# Tuning a nanobody against a Tannerella protein

The starting design is a nanobody modelled against an FAD-binding FR-type domain-containing protein from Tannerella.

Target sequence: MKEIRLNQVREREWISESFAPEKAAITLRVEFEAQTPGNSLVVERSITGTDWVVAAIVAGYGSDARTQEFGVDGITRGQQLRLVAGAPAKGMYIE

Starting nanobody: QVQLQESGGGLVQAGSSLRLACAATGSFDGINYGGWYRQAPGKQRGMVAIIANTDRMLYADSVKGRFTISRDNAKNTVYLQMNSLKPEDTATYYCHALIMVPEDGGDGYLNYWGQGTQVTVSS

This is the structural model for those sequences.
Amino acid sequence: MKEIRLNQVREREWISESFAPEKAAITLRVEFEAQTPGNSLVVERSITGTDWVVAAIVAGYGSDARTQEFGVDGITRGQQLRLVAGAPAKGMYIE
Amino acid sequence: QVQLQESGGGLVQAGSSLRLACAATGSFDGINYGGWYRQAPGKQRGMVAIIANTDRMLYADSVKGRFTISRDNAKNTVYLQMNSLKPEDTATYYCHALIMVPEDGGDGYLNYWGQGTQVTVSS
């Protein structure tokens, strides 16, 4: 299990350092600090590390909207991922 | 009570533009994200575009470069600008939003769907 730290870059934007999984698929888990309107999660991909493309947008649902768990697949060699959130959160993944 | 109302659909010729709007009304704390889905006869409902509250946007491959999603937070409205329309874009377009409602025991977001607006593109 690998931890992903998100850092605040603007008032309503938290972005993780990039990470490069070794396998073509991972399971992501994200935990928000609180129930807020900003509890959406964006997964972005990049080959270059500077040009990022949105790959997925996920939001919490129901009584446990703070915790989101889902799969990301189609990861190619050399591809970097990062997480973008609208509120304070931490992440982790397994391969 | 929270409701989503779509508007802006219609019958147009190929190559035309339309702008769909989806307004959220009622009592709520905030909108996590909004989006547009479409369903053509004989097909499953599919994602067209989503915009997160971080303003990140996700588009279906079939509409990239032609459609633009946006929102106006002051009006609680999500828009879909549809340019260079094709007969293959003919469908019922549904607004979707994940909305936080305070009376819901503090549990976060609920899914809301509009009733749909028809877009018909003739060749």

Numbering runs sequentially along each chain, without an antibody scheme. The nanobody's CDR2 lies across target strands bearing V42, V54, I57 and V84, while CDR1 and CDR3 meet the target loops around P37 and Y61.

All structures and binding effects here are computed rather than measured, and they may be mistaken. Each round alters the baseline, the best design so far. Substitutions always refer to the nanobody.

## CDR3 and the target loops

What does Y109N do to affinity? It raises it, by prediction. The tyrosine packs against the target's T36, P37 and N39 and hydrogen-bonds to that loop's backbone. Asparagine gives this up for a hydrogen bond to the backbone of target G60, keeping the main-chain bond with G62. A compact polar group seems to suit this glycine-rich loop, whose backbone is easy to reach. Y109N joins the baseline.

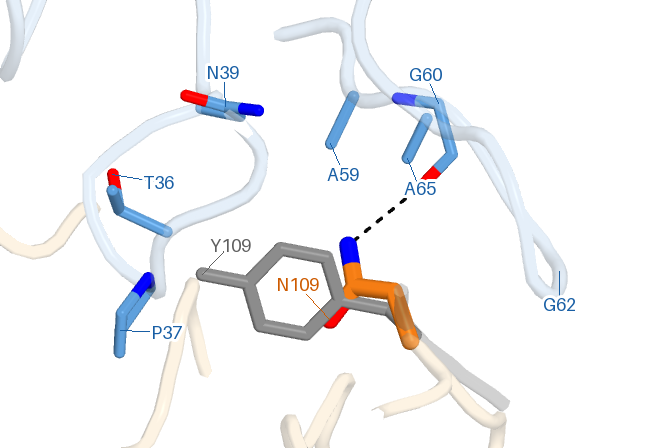
Y109N near target T36, P37, G60 and G62, with the old side chain gray, the new one orange and the target's residues blue. Only one of the repeated predictions is pictured each time, with dashes for its possible hydrogen bonds; the description keeps to bonds found in a majority of the models.

## CDR2 and the target strands

Does M57A make a weaker binder? No, the model expects a stronger one. Methionine only grazes target V54, and alanine grazes V54 and I57, while the nanobody's N53 loses a hydrogen bond to target S40. These contacts don't explain the gain. M57A is carried forward.

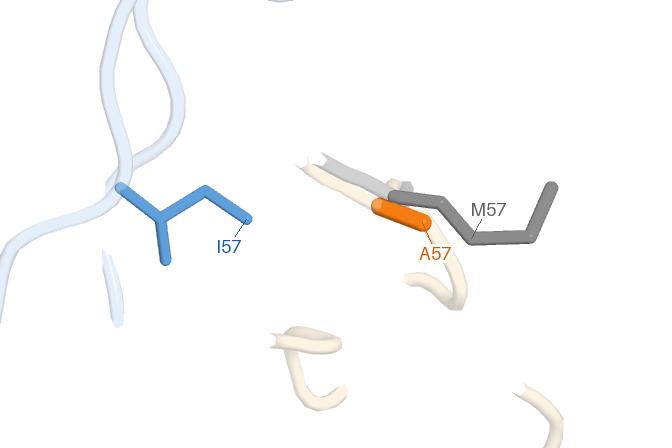
M57A beside target I57.

Is it true that R56K boosts affinity? No, predicted affinity falls sharply. Arginine forms salt bridges with the target's E13 and E44 and packs on V42, V54 and V84, despite the like charge of nearby R82. Lysine holds no steady contact, and CDR3 loses its packing on target Y61. Charge alone seems insufficient: arginine's broad, flat tip can probably bridge the glutamates in a way lysine's cannot.

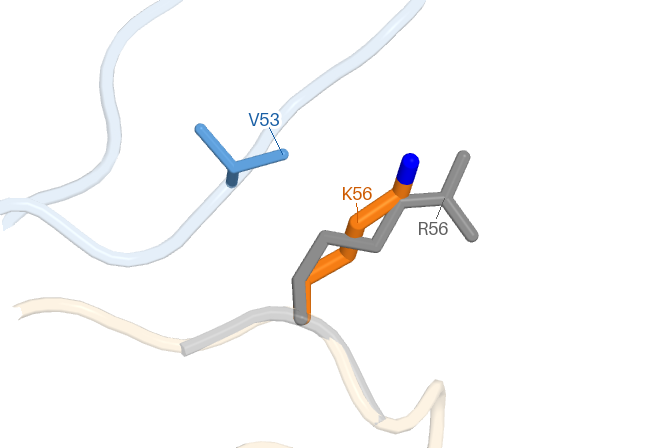
R56K near target V53, with the old binder laid onto the new pose.

## Where CDR1 meets CDR2

Is Y33D affinity-enhancing, affinity-reducing or neutral? It is strongly reducing in the model. Tyrosine rests on target A59, whereas aspartate hydrogen-bonds to S40. The nanobody's N32, N53 and N109 lose packing, though L98 gains some. The new bond probably cannot repay the cost of placing a charge beside a nonpolar surface.

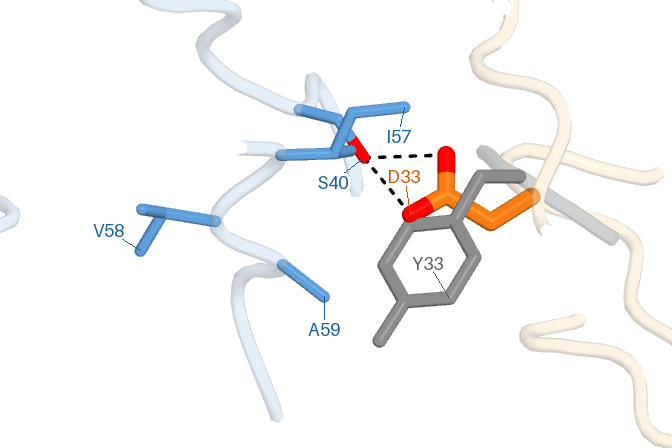
Y33D with target S40, I57 and A59.

Is the I31V/A52H version a better binder than the baseline? No, it is predicted to be far poorer. In the baseline, I31 brushes target P37 and A52 packs on I57, but the variant finds no reliable binding position. Histidine may be too large for alanine's space, although the two substitutions cannot be judged separately.

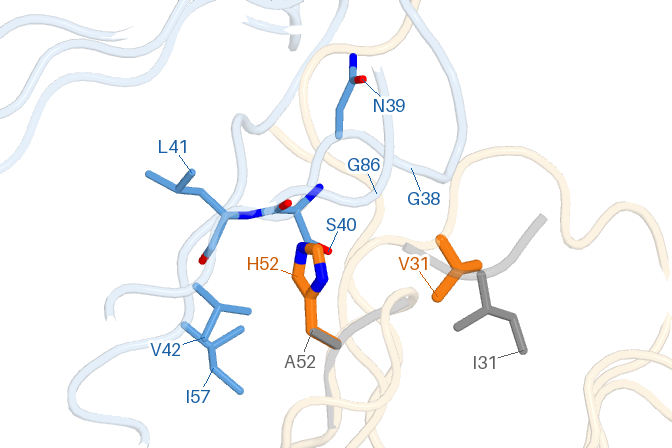
I31V/A52H laid onto the earlier pose, near target S40, V42 and I57.

How does G30I rate as a change to binding? Harmful, the prediction suggests. Glycine scarcely reaches target P37, and isoleucine packs against it. However, the nanobody's N32 stops packing on S40, L110 leaves Y61, and N53 trades a backbone bond with R12 for a bond to S40. The added side chain may disturb the loop's fit.

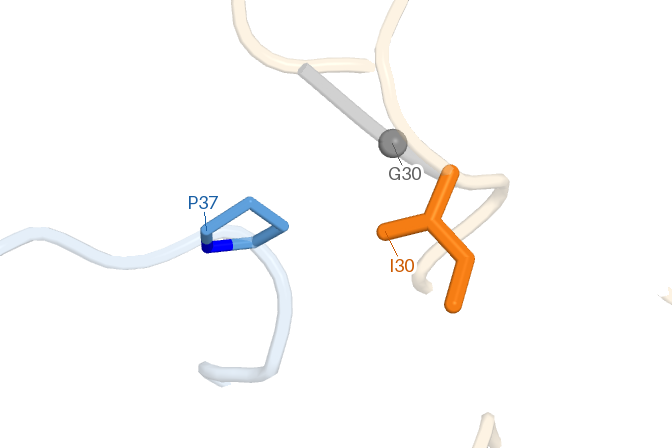
G30I beside target P37.

## The hydrophobic strand surface

What does L58R do to affinity? It lowers the computed affinity greatly. Leucine lies on the target's V54 and I57, and with arginine the model cannot place the nanobody confidently. A long, charged side chain is plausibly a poor match for this greasy patch.

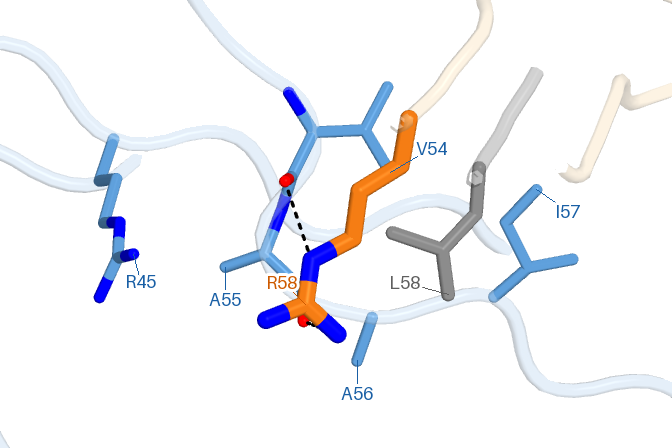
L58R with target V54, A56 and I57.

Does R56Y/L58V weaken the binder? Yes, it is expected to be much weaker, with no dependable docking arrangement. Tyrosine cannot recreate arginine's salt bridges to target E13 and E44, and valine has less reach than leucine toward V54 and I57. Either substitution, or both, could be responsible.

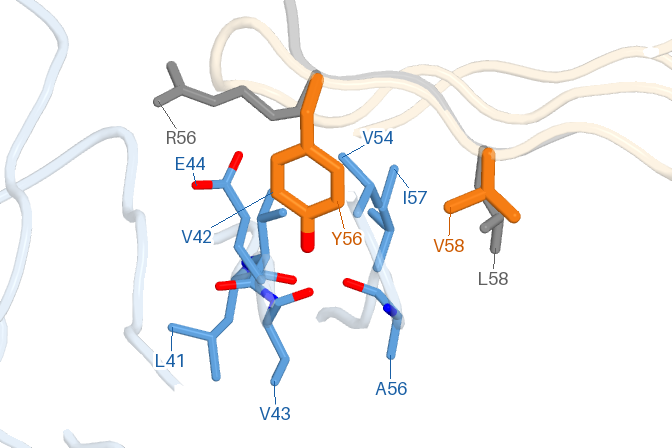
R56Y/L58V laid onto the earlier pose, near target V42, E44, V54 and I57.

## Around the target's two loops

Is it true that L98F boosts affinity? No, modelled affinity goes down. Leucine lightly touches target A59, G60 and Y61, while phenylalanine skims only G60. Among several shifts elsewhere, the nanobody's N109 loses its bond to the G60 backbone. The ring may unsettle that arrangement without finding useful packing of its own.

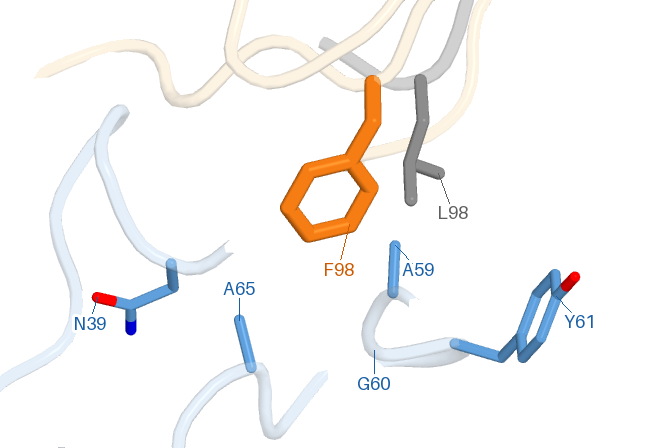
L98F near target A59, G60 and Y61.

Does Y33M/N53S enhance affinity, reduce it or leave it alone? It enhances it, according to the model. Methionine packs on target I57, where tyrosine lay on A59. Serine keeps asparagine's packing on G38 and backbone bond with S40, loses the bond to R12, and adds hydrogen bonds to S40 and the G38 backbone.

A flexible nonpolar chain and a small hydroxyl plausibly suit these neighboring surfaces, but neither substitution can take the credit alone. Both enter the baseline.

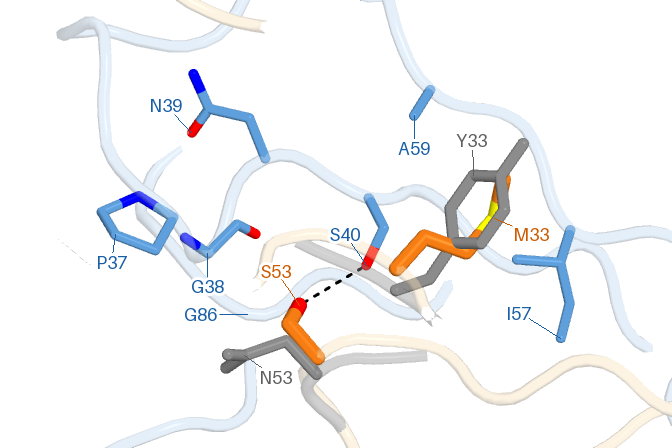
Y33M/N53S with target G38, S40, I57 and A59.

## Back on the strands

Is the L58F version a better binder than the baseline? No, it is computed to be far poorer. Leucine's packing on target V54 and I57 gives way to a complex the model cannot settle on. Phenylalanine is hydrophobic too, so alongside the arginine result, this suggests that size and shape matter here.

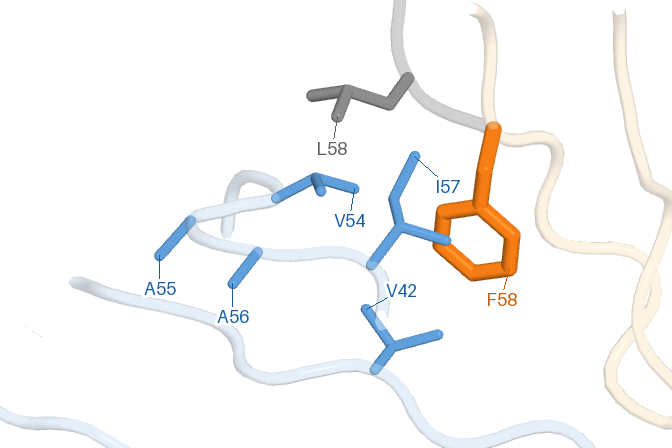
L58F with target V42, V54 and I57.

## Along CDR3

How does G106A rate? Neutral, most likely, as predicted binding stays about level. Neither glycine nor alanine keeps a lasting contact with the target, so the extra methyl group appears to have little to do. The baseline retains glycine.

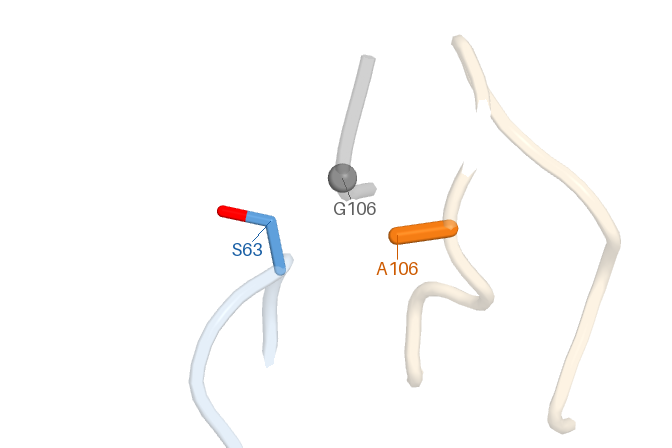
G106A near target S63.

What does N109R do to affinity? It lowers it steeply in the prediction. Asparagine's bonds to the backbone of target G60 and G62 vanish, and arginine makes no stable contact in their place. The nanobody's M33 gains packing on A59, apparently too little to compensate. As the comparison with tyrosine also suggests, this position seems to prefer a short polar side chain.

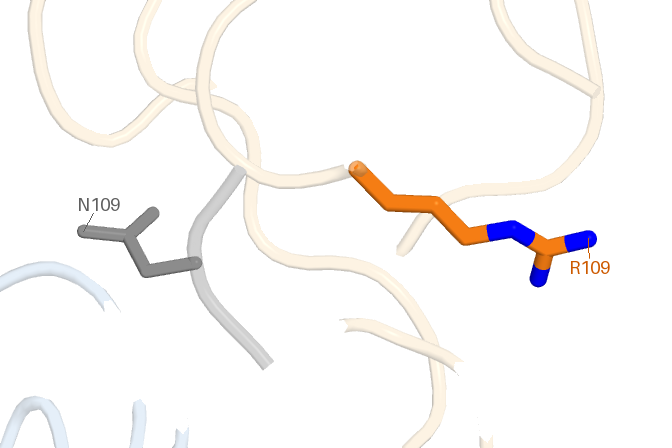
N109R, with the old binder laid onto the new pose and no target residue close enough to draw.

## The loop from P37 to S40

Does G30N make a weaker binder? Yes, weaker by the model's estimate. Asparagine packs on target P37, which glycine hardly touches. The nanobody's N32 swaps packing on S40 for a bond to its backbone, and S53 loses its bond to the G38 backbone. With both a polar and a nonpolar replacement faring worse, glycine's flexibility or small size may be what counts.

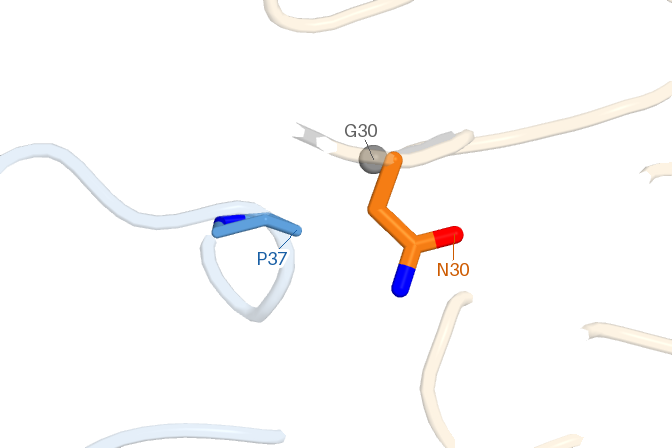
G30N beside target P37.

Is it true that I31L/A52R boosts affinity? No, expected affinity drops heavily, and no trustworthy pose emerges to replace the contacts of I31 with target P37 and A52 with I57. This resembles I31V/A52H and fits the idea of little room at position 52. Both variants also alter position 31, however, so the cause stays open.

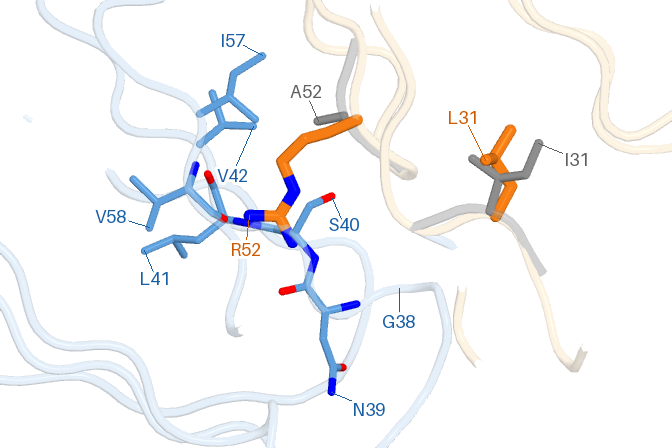
I31L/A52R laid onto the earlier pose, near target S40, V42 and I57.

Is S53W enhancing, reducing or neutral for affinity? It is predicted to be strongly reducing. Serine bonds closely with target G38 and S40. Tryptophan instead bonds to the R12 backbone and spreads over a surface including L41, V42, V84 and A85. The nanobody shifts, taking its A52 off I57 and its T54 off V84. The ring's broad contact seems to come at the expense of the surrounding fit.

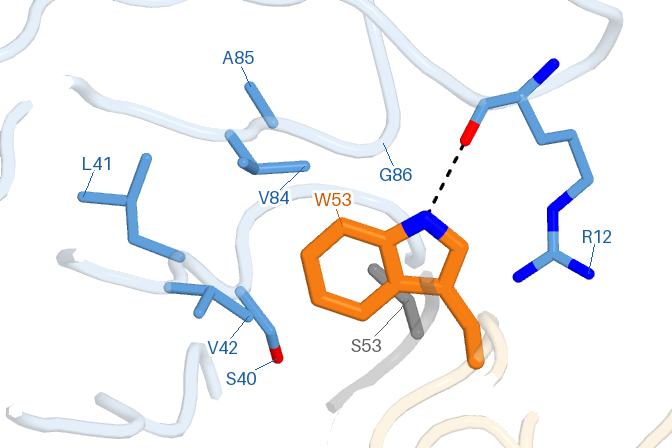
S53W with target R12, S40, V42, V84 and A85.

## The charged patch and CDR3

Is the R56F/D107S version a better binder than the baseline? No, it is modelled as far poorer, with no convincing placement. D107 only brushes target G62 and S63, whereas phenylalanine at 56 cannot supply the salt bridges to E13 and E44. Losing arginine is the likelier cause, given R56K, though this round doesn't isolate it.

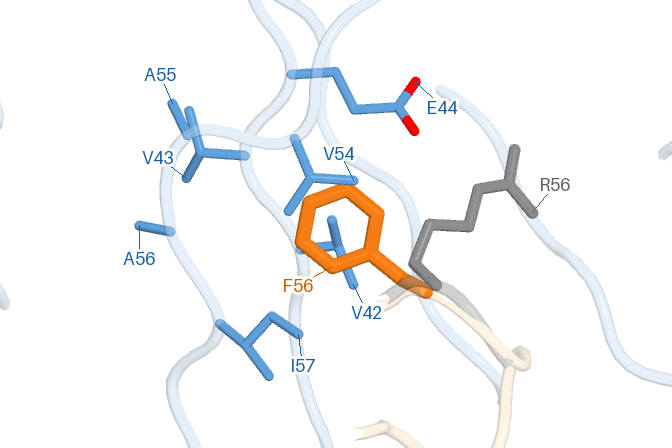
R56F laid onto the earlier pose, near target V42, E44 and V54.

## What this target wants

The best design overall carries Y33M/N53S/M57A/Y109N. It is predicted to bind far better than the start, with a confidently modelled interface.

Final nanobody: QVQLQESGGGLVQAGSSLRLACAATGSFDGINMGGWYRQAPGKQRGMVAIIASTDRALYADSVKGRFTISRDNAKNTVYLQMNSLKPEDTATYYCHALIMVPEDGGDGNLNYWGQGTQVTVSS

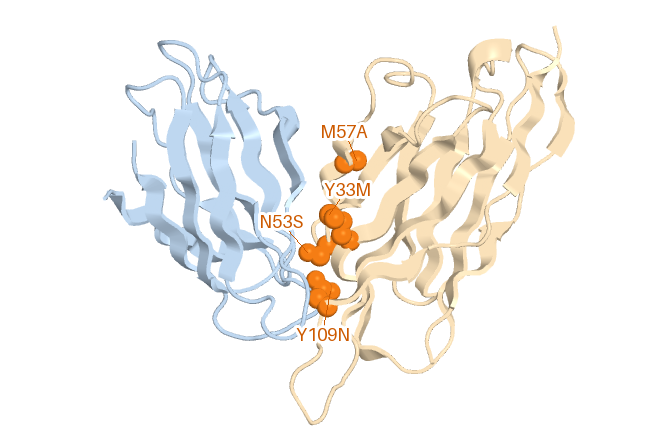
The final complex, with the target pale blue, the nanobody pale orange and side chains that differ from the start as orange spheres.

The predictions favor a binder anchored by arginine at 56, pairing with target E13 and E44, and leucine at 58, lying on V54 and I57. The nanobody's M33, I50 and A52 complete a nonpolar cover over I57, while T54 rests on V84 and A85.

At the target's loops, they favor small polar side chains: serine at 53 for G38 and S40, and asparagine at 109 for the G60 backbone. The nanobody's N32, M100 and N111 supply further packing on these loops. Glycine at 30, alanine at 57 and leucine at 98 are preferred to the alternatives tried.

The predictions argue against replacing R56 or L58, even with similar residues, against aspartate at 33, and against bulk at 53, 109 and possibly 52. Added contact appears to help only when the neighboring residues keep their fit.